Mutating an antibody against an archaeal thioredoxin

The starting design is an antibody Fv that sits across two loops and the neighboring strands of an archaeal thioredoxin, with both its heavy chain (HC) and light chain (LC) touching the target. All structures and binding effects described here come from a structure prediction model, not from experiments.

The target sequence: MEELMRKIPGEEKTGWPNEPIPITDETFQETVQRYPLVVIDCWAPWCAPCLMIAPIIEEMAKDYTGKIVFGKLNTDEAQGIAMKYGIMSIPTLLIFKNGKLVDQSIGAMPRQMLEPKIMKYL

The starting design: VH: EVQLVQSGAEVKKPGSSVKVSCKASGGTFSRRTISWVRQAPGQGLEWMGGINLILGTANYAQKFQGRVTITADESTSTAYMELSSLRSEDTAVYYCARASYSSHGADIWGQGTLVTVSS VL: NFMLTQPHSVSESPGKTVTISCTRSSGDIGWNDVYWYQQRPGSAPTTVIYRDDERPSGVPDRFSGSIDSSSNSASLTISGLKTEDEADYYCQSFDGSLPIWVFGGGTKLTVL

Predicted structure:
Amino acid sequence: MEELMRKIPGEEKTGWPNEPIPITDETFQETVQRYPLVVIDCWAPWCAPCLMIAPIIEEMAKDYTGKIVFGKLNTDEAQGIAMKYGIMSIPTLLIFKNGKLVDQSIGAMPRQMLEPKIMKYL
Amino acid sequence: EVQLVQSGAEVKKPGSSVKVSCKASGGTFSRRTISWVRQAPGQGLEWMGGINLILGTANYAQKFQGRVTITADESTSTAYMELSSLRSEDTAVYYCARASYSSHGADIWGQGTLVTVSS
Amino acid sequence: NFMLTQPHSVSESPGKTVTISCTRSSGDIGWNDVYWYQQRPGSAPTTVIYRDDERPSGVPDRFSGSIDSSSNSASLTISGLKTEDEADYYCQSFDGSLPIWVFGGGTKLTVL
């Protein structure tokens, strides 16, 4: 008898991630091209304000499953993408719509300030 | 070494417009933000706005919204700031400054352009 | 949006150390990088500190920057003061929500 995984809420319908995914120099282009709205959190382990942003990104990745894909790009490791986009200050969010960079958000802020900046691209 | 070279000083009448240029010498503006900052005599630095050359978008300080236009020509590595409806209080030195679009702080400053508004 | 408050003036003798404060009025000083600019009389500003505590090439190591979360402030410290350090000093940060640059009011450093 064939077992069919019918549905798990929020994840099984779309095949989209429900948490932030790691982004490398090698996976960057495929990721931003695959999904209609991708938000890349550029961070580093030594960056204290990046740690404030991390739980916000995790919450939004869950809340916007199927609508927004969130990625995490460690700028110490993915220096090719960091150089391409001139990332000199972190945290920086890069917002890609249909594979094209359409906006950015610089620095840390509470979710109520950050979320509207992203949602306007839905 | 990149230098920012601005256009020369100007004397303007109230109600007119001024357009100041800022050219990168020895490099380009690629992947940068170009900001405009002014300084009235005896006063501090005041941010007017900037243009993000990756996004191609300009942002303006609320005080100048509607009177300032910031543009760039990447083929000539030149940014421009135009301020309209000039008043005597617009007398200032106008600086351009280059930044990484993600860092939002200046790494290189232009020499400044004095704009004098008098009748 | 927020303001950055600096003392109007500070003074100190050659060879001594001075600290110039830059206090953020709302939000957290650590949310965005802080820059420091030096402006000598009649000259354009130059960057002496970027990203809180980093020095551009050519800036002496007697210039240092720091962040103090408890007072919600940034500081520029100049040790071994020289007469050539006499200038106006501006802090600057970024309000990511608007988005805009925010300058402090400036501090005139006198070296007596």

Residues are numbered sequentially along each chain, not by an antibody scheme. The target loop from G86 to S89 meets both chains. HC Y101 rests on G86, while HC S102 lies against I87 and hydrogen bonds to the backbone of G86 and M88. LC R51 also bonds to the M88 backbone, and LC D33 to S89. At the second target loop, G107 to P110, the main contact is LC W31. Nearby, HC H104 and LC F94 touch target I106, and HC L55 covers target L101 to D103. HC R31 and LC G96 reach the helical target residues K84 and K117, respectively.

Each candidate changes one residue of the working design, the best version so far. The first is LC D33L, which replaces the aspartate bonded to target S89. Computed binding goes down sharply, and the model cannot place the antibody with confidence. Leucine is similar in size but its side chain cannot hydrogen bond, so the serine probably needs a polar partner.

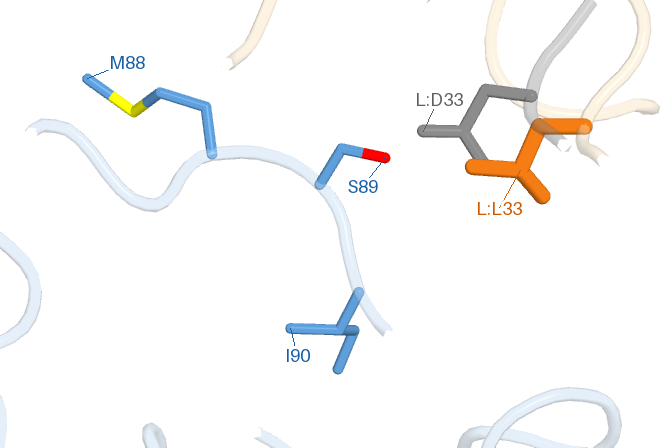
LC D33L near target M88, S89 and I90, with the old side chain in gray, the new one in orange and target residues in blue. Here and below, any dashes link polar atoms that lie close in one sampled model; the discussion ignores those that don't recur across predictions.

LC W31L changes the CDR-L1 tryptophan that lies against target M52, A108, M109 and P110 and shares a backbone hydrogen bond with A108. This candidate ranks far worse, and no reliable binding arrangement emerges. Leucine is hydrophobic too, but it likely cannot cover the methionines and proline as a broad, flat ring does.

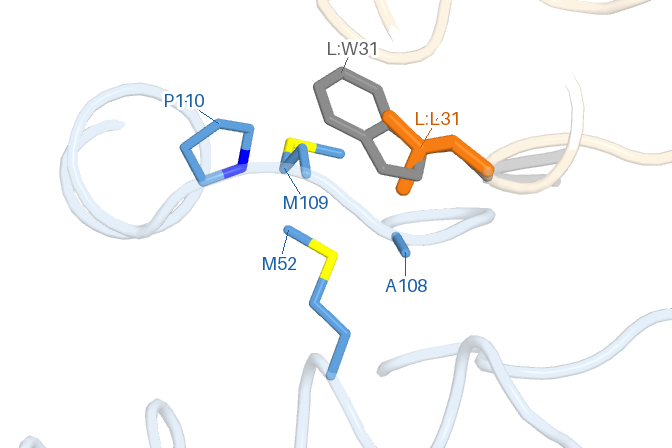
LC W31L laid onto the earlier design's pose, with target M52, A108, M109 and P110.

Next door, LC N32H replaces an asparagine that only grazes target I106, G107 and A108. The result is a much poorer predicted binder. Its placement is too uncertain to read contacts from, though a rigid ring may simply be too bulky so close to the target backbone.

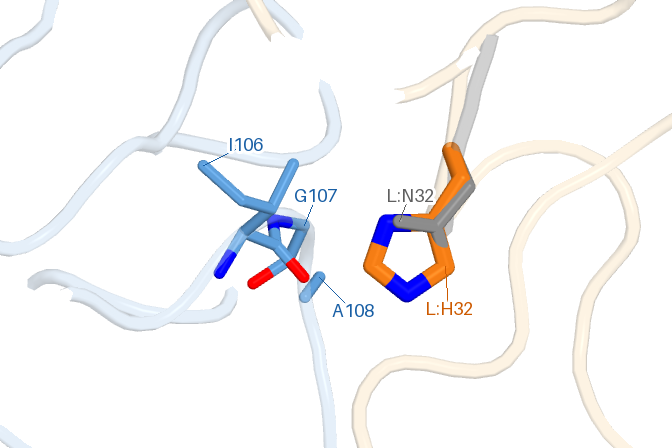
LC N32H superimposed on the earlier design's pose, beside target I106, G107 and A108.

LC W31F puts a smaller aromatic in place of the tryptophan covering target M52 and A108 to P110. It is expected to hurt badly, and the model settles on no dependable pose. Aromatic character alone seems insufficient, which suggests that the size or shape of tryptophan's double ring matters.

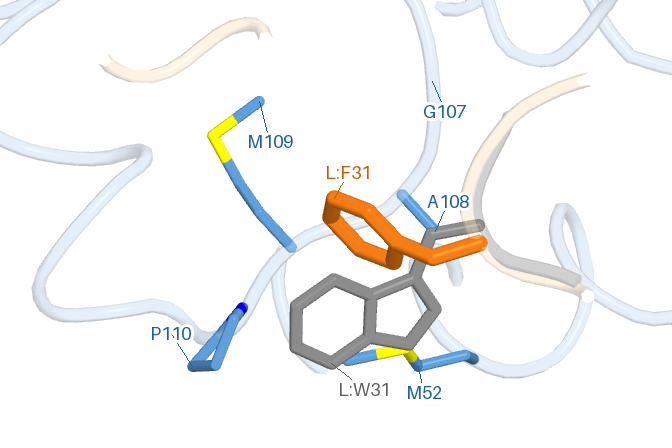
LC W31F laid onto the earlier design's pose, with target M52 and G107 to P110.

In CDR-L3, LC P99N changes a proline that has no consistent contact with the target. Computed binding goes up. The new asparagine hydrogen bonds to target K117, and that is the likely reason: an amide oxygen can accept a bond from lysine, which proline's side chain cannot do. LC P99N joins the working design.

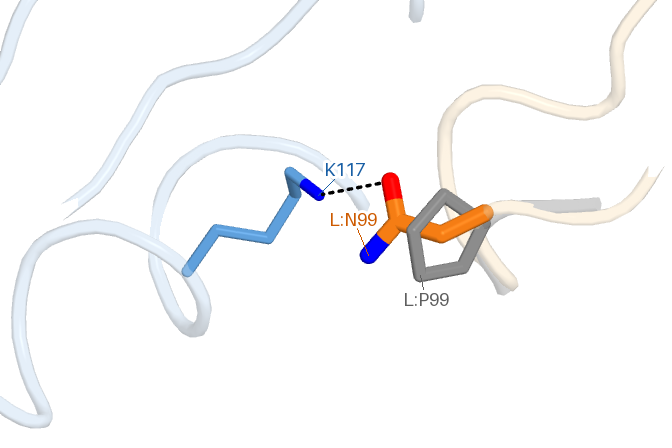
LC P99N beside target K117.

LC N32M puts a long, flexible side chain where asparagine brushes target I106, G107 and A108. The candidate ranks far worse than the new working design. The methionine does touch target M109, and LC W31 picks up M113. However, LC W31 loses target M52, HC L55 loses V102, and HC S102 loses its bond to the M88 backbone. Extra bulk seems to shift the wider interface, an explanation that would also fit histidine at this position.

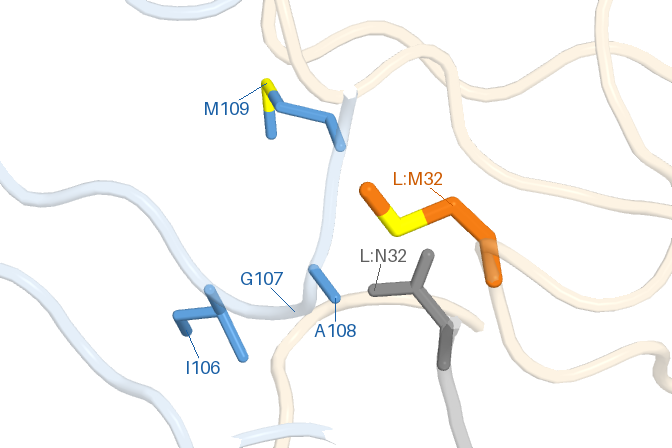
LC N32M with target I106, G107, A108 and M109.

LC W31F comes up again, now alongside LC N99, replacing the same tryptophan over target M52 and A108 to P110. This version is expected to be a much weaker binder, and again it has no trustworthy pose. The added asparagine apparently cannot make up for the smaller ring.

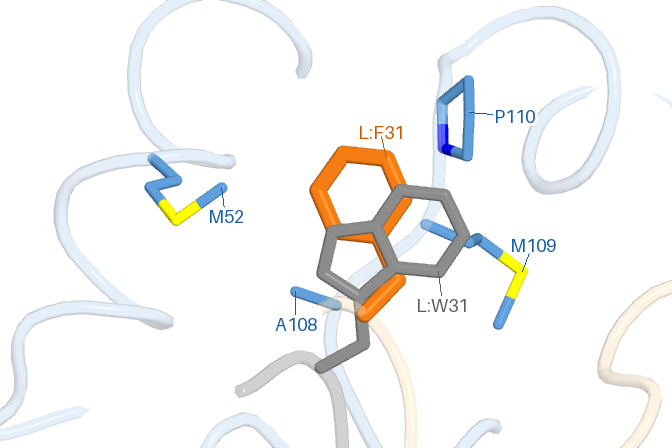
LC W31F with target M52, A108, M109 and P110.

In CDR-H3, HC S102V swaps out the serine that bonds to the backbone of target G86 and M88. It ranks worse. Valine nestles against target I87 and I106 but makes neither hydrogen bond. Hydrophobic contact is probably a poor trade where the target loop offers exposed backbone groups that need polar partners.

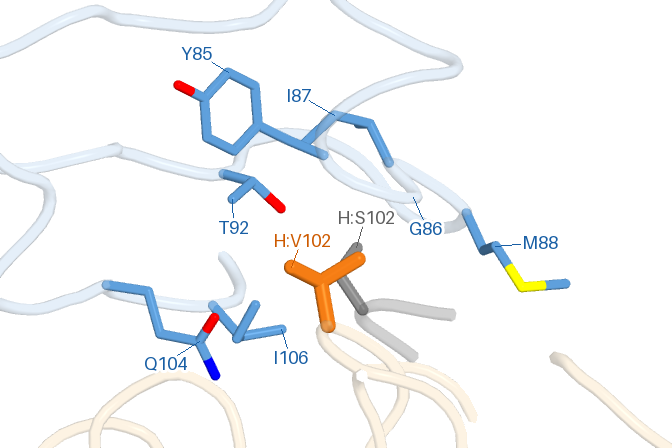
HC S102V among target Y85 to M88, T92, Q104 and I106.

HC S103H changes the adjacent serine, which has only a glancing contact with target S89. Computed binding goes down steeply, leaving no convincing model of the complex. Contacts cannot explain this one, although a small residue may be needed for clearance or for the shape of CDR-H3.

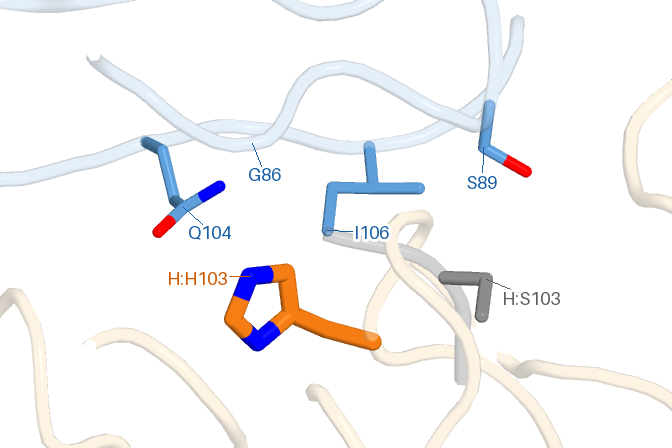
HC S103H superimposed on the earlier design's pose, with target G86, S89, Q104 and I106.

HC S102W puts tryptophan in place of the serine bonded to the target backbone at G86 and M88. It is a far poorer predicted binder, and its position on the target is uncertain. Like valine, tryptophan gives up the serine hydroxyl, and its much greater size probably crowds the loop as well.

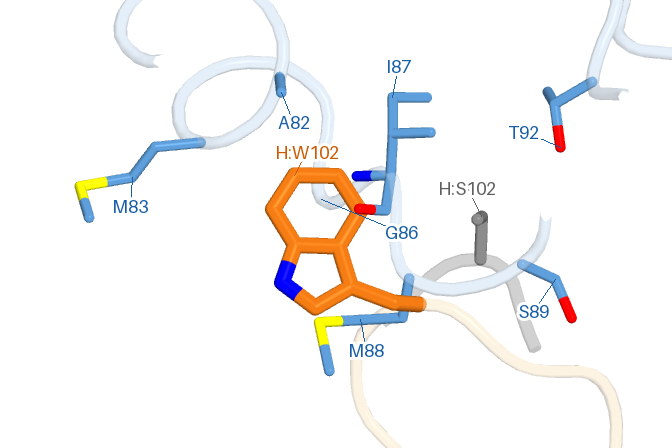
HC S102W laid onto the earlier design's pose, with target A82, M83, G86 to S89 and T92.

HC H104N replaces the histidine resting on target I106, a strand residue. This mutation is expected to help. The asparagine only skims target S89 and I106, so its own contacts do not explain the gain. Perhaps a smaller, neutral side chain lets CDR-H3 sit more comfortably. The working design now carries HC H104N and LC P99N.

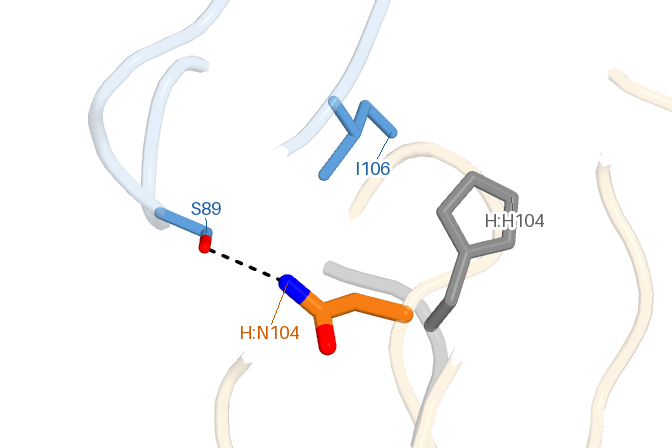
HC H104N beside target S89 and I106.

HC N104D turns that asparagine, in light contact with target S89 and I106, into its negatively charged counterpart. The candidate ranks worse, so asparagine stays. Aspartate makes the same faint contacts, but LC R51 loses its bond to the target M88 backbone. The new charge may draw the arginine away, or may be costly to shield from water.

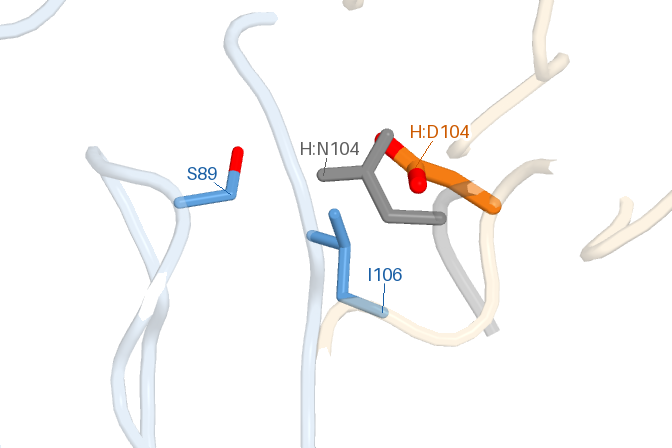
HC N104D beside target S89 and I106.

HC S102N changes a serine that, in the current working design, no longer makes its earlier backbone bonds and merely brushes target Y85, Q104 and I106. Computed binding goes up. The asparagine forms a backbone-to-backbone hydrogen bond with target G86, bonds to the backbone of M88 and S89 and to T92, and fits against I87, S89 and I106. Elsewhere, HC L55 loses contact with target V102. Asparagine likely suits this spot because it reaches farther than serine, offers polar groups that valine lacks, and is much smaller than tryptophan. The mutation is kept.

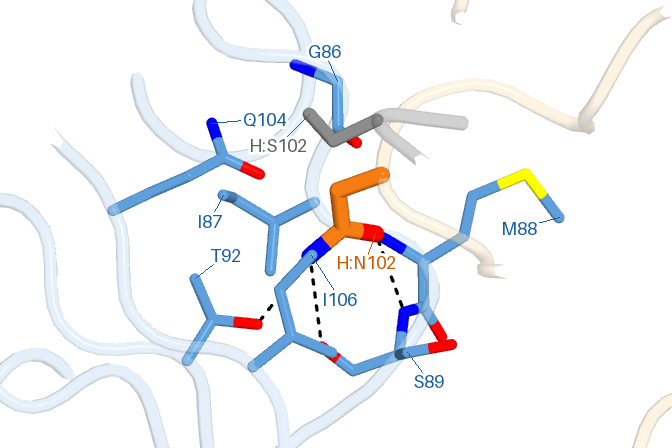
HC S102N among target G86 to S89, T92, Q104 and I106.

LC W31L returns on this updated background, where the tryptophan still covers target M52 and A108 to P110. The candidate is expected to be a far weaker binder and is dropped. The antibody adopts a different pose, in which the leucine touches target K117 and bonds to it through its own backbone. Together with the earlier substitutions here, this suggests that the tryptophan helps hold the whole antibody in position.

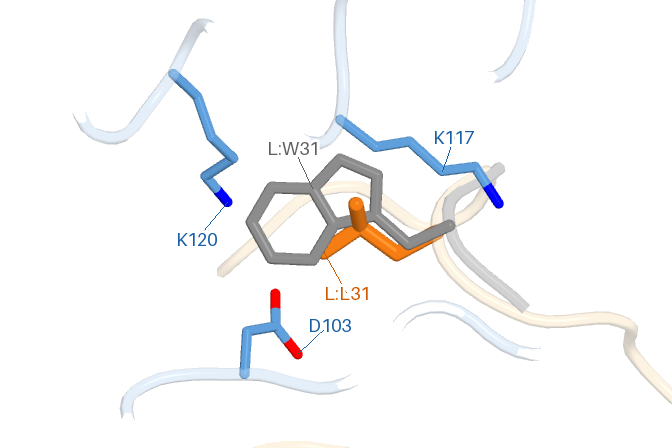
LC W31L with the old binder laid onto the new pose, near target D103, K117 and K120.

The best design overall combines LC P99N, HC H104N and HC S102N. It ranks far better than the start, and its interface is predicted with confidence.

The final design: VH: EVQLVQSGAEVKKPGSSVKVSCKASGGTFSRRTISWVRQAPGQGLEWMGGINLILGTANYAQKFQGRVTITADESTSTAYMELSSLRSEDTAVYYCARASYNSNGADIWGQGTLVTVSS VL: NFMLTQPHSVSESPGKTVTISCTRSSGDIGWNDVYWYQQRPGSAPTTVIYRDDERPSGVPDRFSGSIDSSSNSASLTISGLKTEDEADYYCQSFDGSLNIWVFGGGTKLTVL

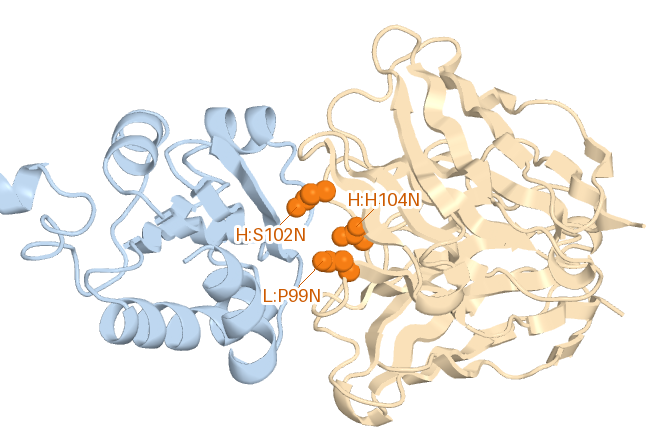
The whole final complex, with the target in pale blue, the binder in pale orange and side chains that differ from the start as orange spheres.

Against this thioredoxin, the predictions favor a different chemistry at each loop. The hydrophobic patch formed by target M52 and A108 to P110 calls for tryptophan at LC 31, where neither leucine nor phenylalanine substitutes. The target loop from G86 to S89 calls for hydrogen bonding partners: asparagine at HC 102 and aspartate at LC 33, supported by LC R51. On the target helix, K117 pairs well with an acceptor such as asparagine at LC 99.

Around those anchors, the predictions favor compact, neutral, polar residues: asparagine at LC 32 and HC 104, and serine at HC 103. These make little contact, but that does not appear to mean they have room to spare. The changes to avoid are added bulk at those positions, a negative charge at HC 104, and hydrophobic replacements at HC 102 or LC 33.